Designing a minibinder against dephospho-CoA kinase

The target was dephospho-CoA kinase from Muribaculaceae.

Target sequence: MASRLIAITGGIGSGKSVVSRILKVMGYAVYDTDTQARRLMNQSADVKARLVACFGPEIYHNGLLNAPRLSQIVFGNNEALSCLNGIVHPAVRCDLRQWAGRCQSRYAFVETALLYESRLCDIVDSIWKVTAPLTTRVQRVMARNGLTEAEVLARIEAQAAEDRVNEKTHIIVNDGIEALLPQVMRLLK

Starting binder sequence: MKPTKEQLEAFKEYFAKLPYWFRVMLFVAAQGAGPEDEDEYADIDFGEVTDEEYERMYKAVYLQ

In silico complex, binder last:
């Protein structure tokens, strides 16, 4: 009846976007939480009203978010950042449910880096966690970004709260050795 | 007024803790681009962002 909702997640350097692209080429619908959070903040009257109530009307200019002004309010202020996330995360969950309800295929996918923080883990049926060995992830990020090993490791550590596996989780290995497509096909069965 | 080295590094550290979607919105705003241009920046890797680009974001937050 409703589509089976599958989260695609993974830490920095894992390559989760490659899995999402494979799925899009195969014709599956993929919800990008980052893009939709931005849309909701600029276009949802309810989200805008809640944000204005929390932070004041000056965070909007001509109906569009004034990101520098919102940054001034939340920078160094964990309570304000928590308030922001307390508005945006539920809005994304609601939007995702509506989007998934409109999907007509057996599977619908959501790509997110914030599976647990946003509590999307509670509404998905399955989780595909894209992984790679730590050394591979570090090498990829260093090569792509020109960062030192220490800088990359610090960024990986900052994402530690999202580095979990539960009973709904299936692992996809993106180590440059194992092919991704057979793993995706196996999970789709 | 330009940020000191210490101010810029503190800014980067806090910036890295923000949700990705928020970091994109701030980066786009600091470029002088509008929300309609955000799709052009949707795949930003903030490890590739230069100190000059971080300074523009810092200035957008603190010196407007």
């Amino acid at each position: 009846m409703a589509s089976r909702l599958i989260a695609i997640t993974g830490g920095i350097g894992s390559g989760k976007s490659v899995v999402s692209r494979i799925l899009k080429v195969m014709g599956y619908a993929v919800y990008d939480t980052d893009t939709q959070a931005r849309r909701l903040m600029n276009q949802s009257a309810d989200v805008k009203a809640r944000l204005v109530a929390c932070f004041g009307p000056e965070i909007y200019h001509n109906g569009l978010l004034n990101a520098p002004r919102l940054s001034q309010i939340v920078f160094g202020n964990n309570e304000a950042l928590s308030c922001l996330n307390g508005i945006v995360h539920p809005a994304v969950r609601c939007d995702l449910r509506q989007w998934a309800g409109r999907c007509q295929s057996r599977y619908a996918f959501v790509e997110t880096a914030l599976l647990y923080e946003s509590r999307l883990c509670d509404i998905v049926d399955s989780i595909w966690k894209v992984t790679a060995p730590l050394t591979t992830r570090v090498q990829r990020v260093m090569a792509r970004n020109g960062l030192t090993e220490a800088e990359v490791l610090a960024r990986i550590e900052a994402q530690a709260a999202e580095d979990r596996v539960n009973e709904k989780t299936h692992i996809i290995v993106n180590d440059g050795i194992e092919a991704l497509l057979p793993q995706v096909m196996r999970l789709l069965k | 007024m330009k940020p000191t080295k210490e101010q810029l590094e503190a800014f980067k550290e806090y910036f890295a803790k923000l949700p990705y979607w928020f970091r994109v919105m701030l980066f786009v705003a600091a470029q002088g681009a509008g929300p309609e241009d955000e799709d052009e920046y949707a795949d930003i890797d903030f490890g590739e962002v230069t100190d000059e680009e971080y300074e523009r974001m810092y200035k957008a937050v603190y010196l407007q």

Nothing was measured in a lab: every structure and outcome here came from a model's predictions.

The first step made two substitutions in the starting design, which served as the initial reference: F to K at position 11 and F to Y at position 22. F11 had rested on target F75, and F22 among target A67, L70, S71, V74 and L84. The model judged the variant less likely to bind and could not place it with confidence. Adding a charge and a hydroxyl at largely nonpolar contacts may have hurt, though their effects could not be separated.

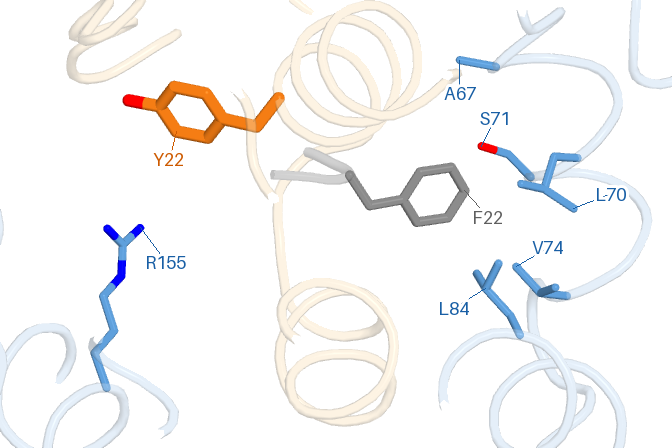
F to Y at position 22, overlaid on the reference pose, with the old side chain gray, the new one orange and target residues, including A67, L70, S71, V74 and L84, blue. Here and below, any dashes link polar atoms that lie close in one sampled model; the text counts only contacts that most of the models share.

Next came E to S at position 38, where the binder's glutamate had formed a salt bridge with target R38. Binding became less likely by the model, and no reliable pose emerged. Serine is short and uncharged, so loss of the salt bridge was the probable cause.

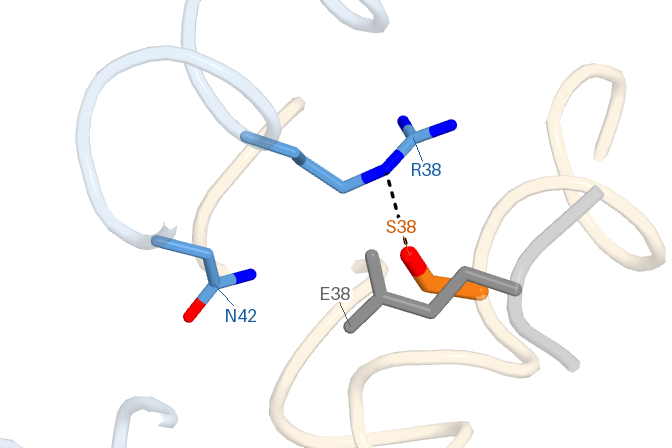
E to S at binder position 38, beside target R38 and N42.

The third step tried L to Q at position 18, a loop residue that only grazed target L81. This variant was predicted to be less likely to bind, and its placement was uncertain. So faint a contact did not explain the result. The starting design remained the reference.

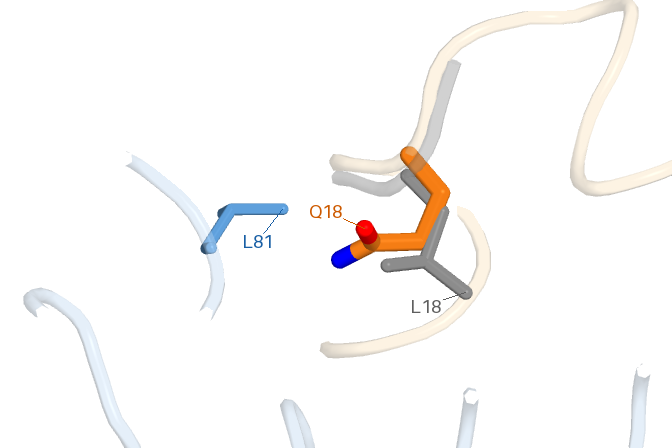
L to Q at position 18, with target L81.

In the binder's second helix, W to Y at position 21 replaced a large ring that lay against target D34, A37, R38, M41, L84 and V88. The model found this design far more likely to bind, and it became the reference. Y21 kept all those partners except L84, while neighboring F22 gained target L65 and lost V74. The smaller aromatic ring may have let the helix settle more comfortably into the site.

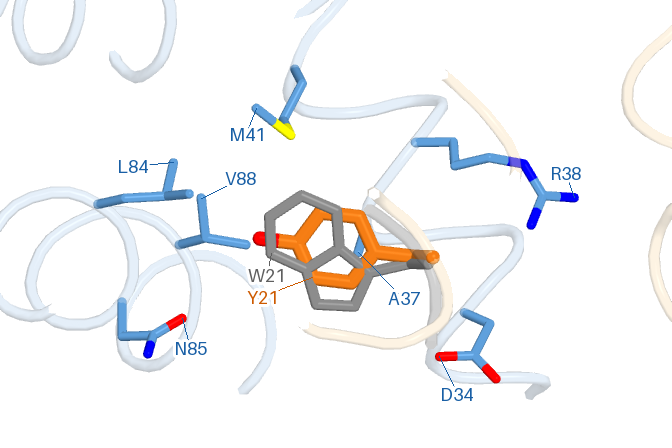
W to Y at position 21, among target D34, A37, R38, M41, L84, N85 and V88.

With Y21 in place, the next step combined P to I at position 19 and E to D at position 38. P19 had brushed target L81 and N85, and E38 had lain along target R38 in a salt bridge. The pair made binding far less likely in the prediction, which gave no dependable pose. Aspartate keeps the charge but has less reach, and removing proline may also have loosened the turn into the second helix.

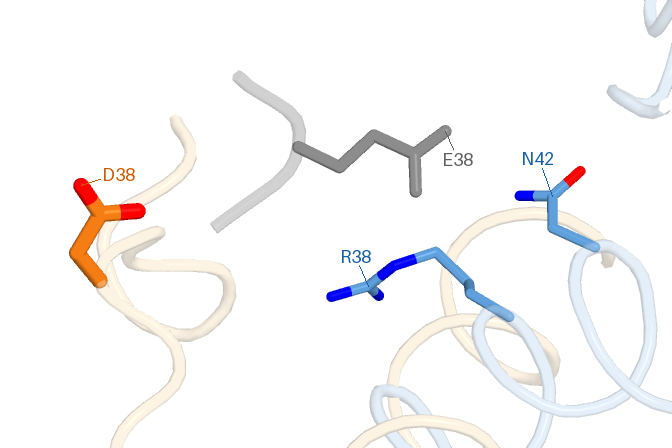
E to D at binder position 38, overlaid on the reference pose, with target R38 and N42.

Another pairing was F to Y at position 15 with E to A at position 38. F15 had made only glancing contact with target F75, whereas E38 held the salt bridge to target R38. By the model, the variant was far less likely to bind, and its position was unresolved. Alanine cannot pair with arginine, a plausible cause, although the new tyrosine could have contributed.

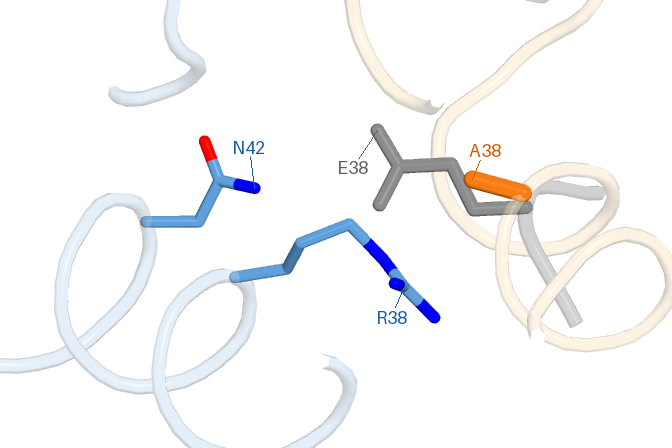
E to A at binder position 38, near target R38 and N42.

E to R at position 38 was then tried alone, reversing the charge of the residue paired with target R38. The result was far less likely to bind, according to the model, with no trustworthy geometry to inspect. An attraction had presumably become a repulsion between two arginines.

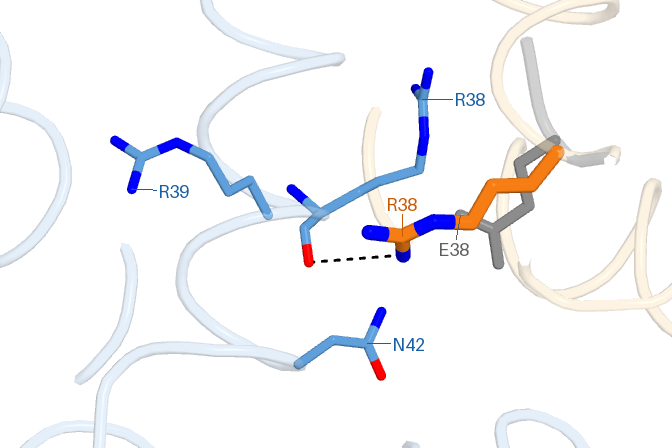
E to R at binder position 38, with target R38, R39 and N42.

At the binder's C-terminus, Q to E at position 64 altered a residue with no lasting contact with the target. The model rated the variant far less likely to bind. E64 had no regular partner either, so the contacts left this large drop unexplained.

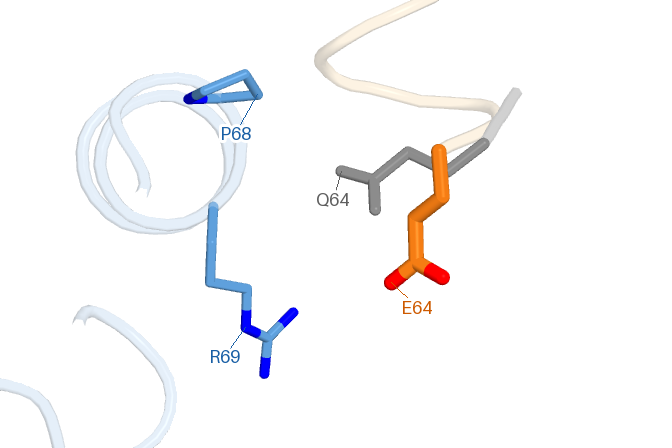
Q to E at position 64, with target P68 and R69.

The following step introduced two acids, Y to E at position 20 and G to D at position 47. Y20 had just reached target D34, and G47, in a loop, had skimmed target N145. The design came out more likely to bind in the model and became the reference. E20 sat close to the like-charged D34, and D47 lightly touched target R144 and N145. Binder E38 gained a hydrogen bond to target N42, L26 gained target S71, and F22 lost target L84. An acid near R144 may have outweighed the awkward pairing with D34, but neither substitution was tested alone.

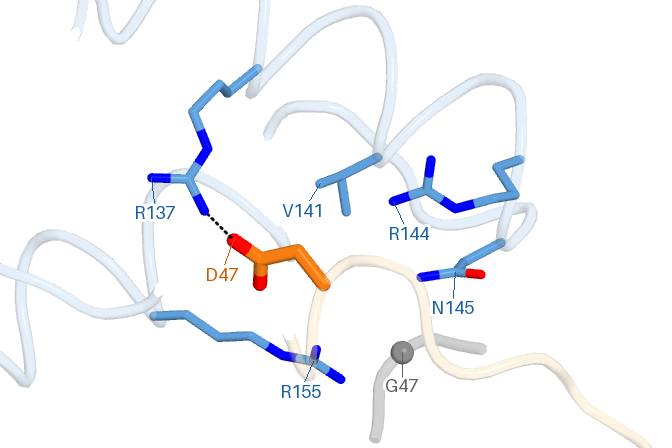
G to D at position 47, with target R137, V141, R144, N145 and R155.

From there, L to K at position 26 was combined with V to L at position 49. L26 had leaned on target P68 and S71, while V49 had no consistent partner. The model put binding as far less likely and failed to settle on a pose. A charged lysine was probably a poor replacement for leucine against the proline ring, though L49 could not be cleared of blame.

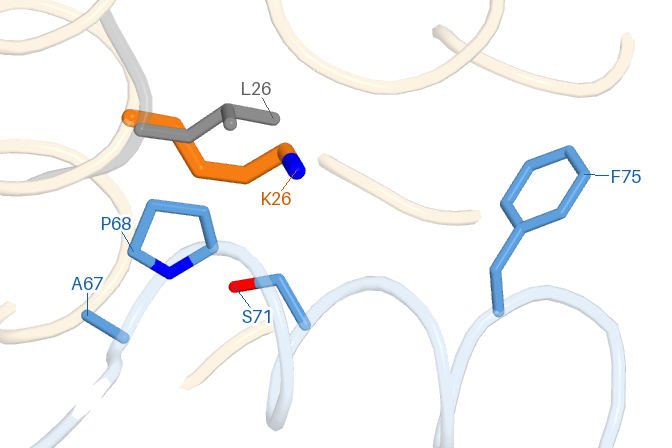
L to K at position 26, facing target A67, P68, S71 and F75.

Two positive charges came next, E to K at position 20 and L to R at position 26. E20 had been near target D34, and L26 against target P68 and S71. This variant was far less likely to bind, by the model, and could not be placed reliably. Lysine might have complemented D34, so suspicion fell on position 26, where both charged replacements accompanied large losses.

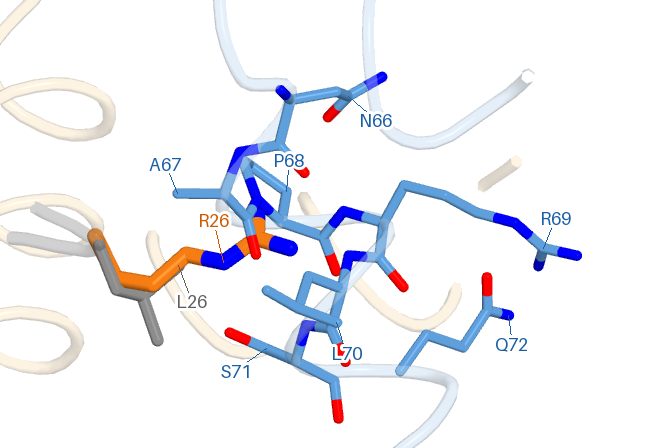
L to R at position 26, overlaid on the reference pose, with target residues N66 through Q72.

The next substitutions were Y to S at position 14 and R to V at position 23. Y14 had covered target F75 and G76, and R23 had no stable contact. Predicted binding became far less likely. S14 retained only F75, and V23 found no partner. Binder Y21 lost target R38 but gained a hydrogen bond to target N85, and the V61 backbone gained one to target Q72. Serine may have been too small to cover F75 well, or valine may have weakened the second helix.

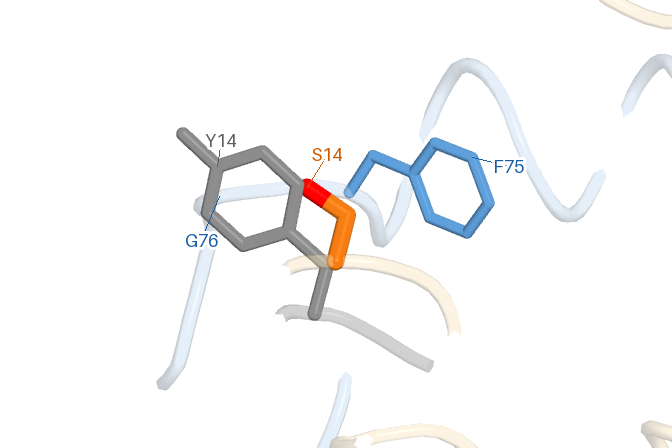
Y to S at position 14, beside target F75 and G76.

M to L at position 25 was tried together with D to Q at position 47. M25 had nestled against target R38, M41 and L65, and D47 lay at the edge of target R144 and N145. The model considered this design far less likely to bind. L25 kept the same partners, while Q47 shifted to target L147 and R155. Binder F22 regained target L84, and Y21 lost target R38. Branched leucine may have fitted less well than flexible methionine, or the lost charge may have mattered.

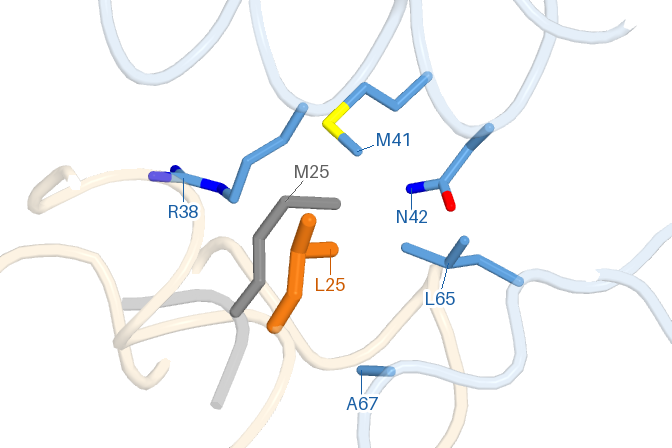
M to L at position 25, among target R38, M41, N42, L65 and A67.

Adjacent rings were then replaced, Y to I at position 21 and F to L at position 22. Y21 had contacted target D34, A37, R38, M41 and V88, and F22 had met target A67, L70 and S71. Binding was far less likely in the model's view, and no convincing pose remained. Both replacements were hydrophobic, which suggested that aromatic size or shape mattered at one or both positions.

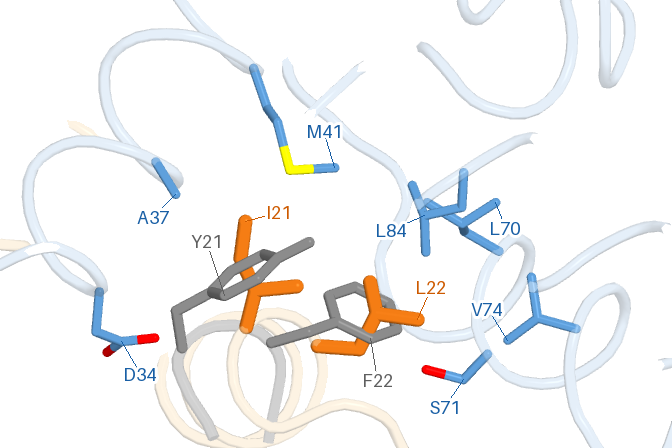
Y to I at position 21 and F to L at position 22, with target D34, A37, M41, L70, S71, V74 and L84.

In the first helix, A to E at position 10 accompanied Y to K at position 14. A10 had no persistent target contact, and Y14 lay over target F75 and G76. The model ranked the variant more likely to bind, making it the reference. K14 still touched F75, and E10 had no steady partner. Binder P19 gained target L84, and E20 now rested on target D34 without the close approach of charges. Y21 traded its contact with target R38 for a hydrogen bond to N85, and L26 lost target S71.

Unlike serine, lysine has a long hydrocarbon stem that could cover F75. E10 and K14 were also about a helical turn apart, where opposite charges can stabilize a helix, so the gain may have depended on both.

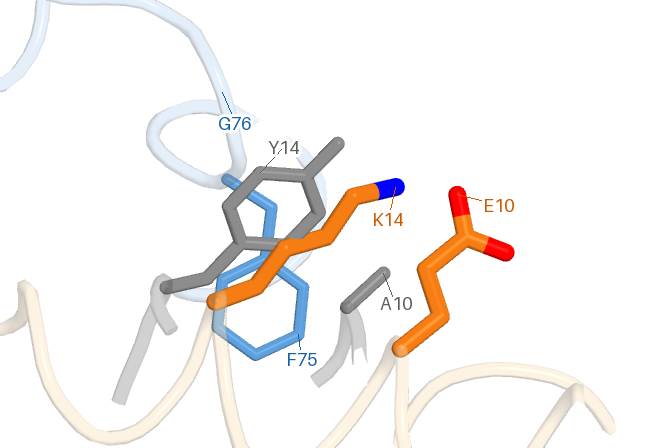
Y to K at position 14 and A to E at position 10, with target F75 and G76.

Two loop substitutions followed, A to Y at position 33 and D to G at position 47. A33 had no regular target contact, while D47 by now touched target N145 and formed a salt bridge with R155. The variant was about as likely to bind, by the model, and the reference was kept. Y33 found no partner, and G47 only brushed target N145 and G146. Binder R23 came near the like-charged target R155, L26 regained target S71, and P19, F22 and P35 lost target L84, L65 and N42, respectively. The D47 salt bridge seemed dispensable here, unless Y33 compensated indirectly.

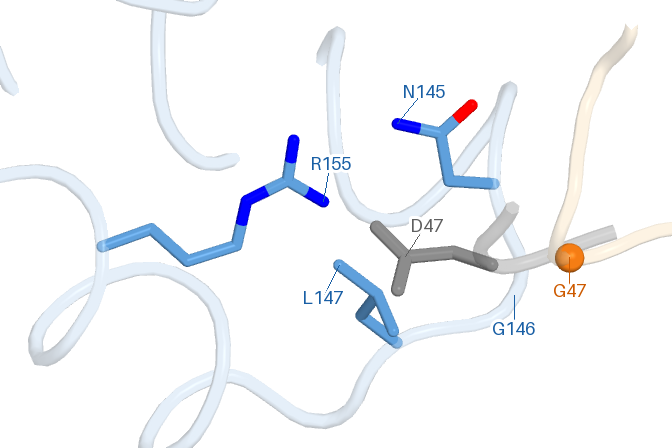
D to G at position 47, with target N145, G146, L147 and R155.

E to D at position 38 was then made alone, shortening a side chain that lay against target R38 and hydrogen bonded to N42. The model called this design less likely to bind, and it was set aside. D38 had no sustained target contact, and binder P35 lost target N42, although D47 gained a hydrogen bond to target N145. Since the charge was unchanged, glutamate's extra reach was probably what counted.

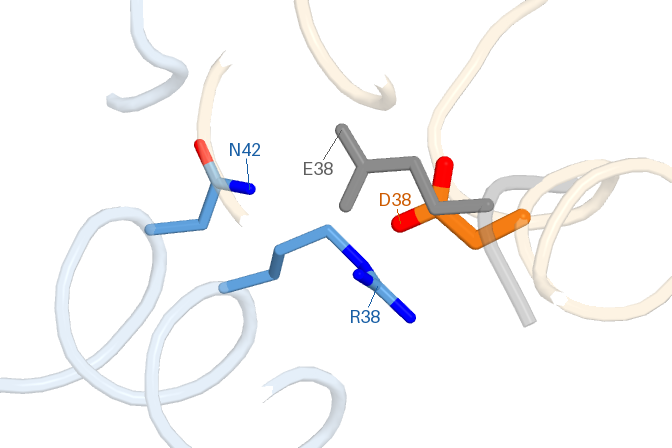
E to D at binder position 38, beside target R38 and N42.

The best design overall carried E10, K14, E20, Y21 and D47. By the model, it was far more likely to bind than the start, and its interface was predicted with confidence.

Final binder sequence: MKPTKEQLEEFKEKFAKLPEYFRVMLFVAAQGAGPEDEDEYADIDFDEVTDEEYERMYKAVYLQ

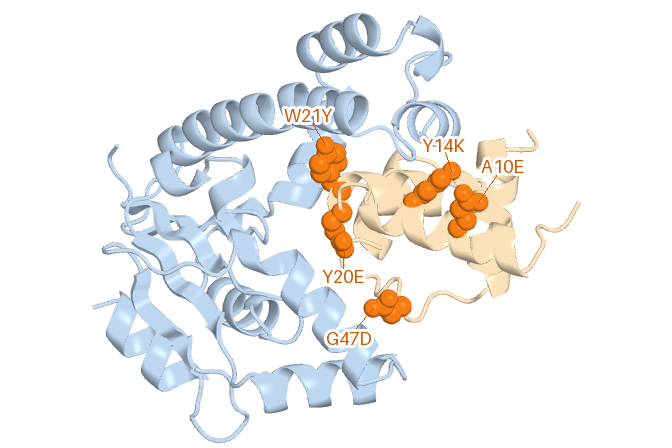
The final complex, with the target pale blue, the binder pale orange and the side chains that differ from the start as orange spheres.

The predictions favored an interface built around the binder's second helix. Tyrosine at position 21, set against target D34, A37, M41 and V88 and hydrogen bonded to N85, gave the only gain traceable to a single substitution. Beside it, F22, M25 and L26 covered the largely nonpolar surface around target M41, L65, A67, P68 and L70. Every variant that altered those three fared worse, though always with a second substitution present. At binder position 38, the model preferred glutamate to serine, aspartate or arginine, apparently for both its charge and its reach toward target R38 and N42.

Around that core, binder F11, K14, L18, V61 and Y62 surrounded target F75, and the acidic loop residues D45, D47 and E48 faced target R144, N145 and R155, although D47 appeared replaceable by glycine. The predictions argued against shortening E38 or reversing its charge and, more tentatively, against a positive charge at position 11 or 26, a very small residue at 14, or the loss of both rings at 21 and 22. They also disfavored glutamate at position 64, for reasons the contacts did not reveal.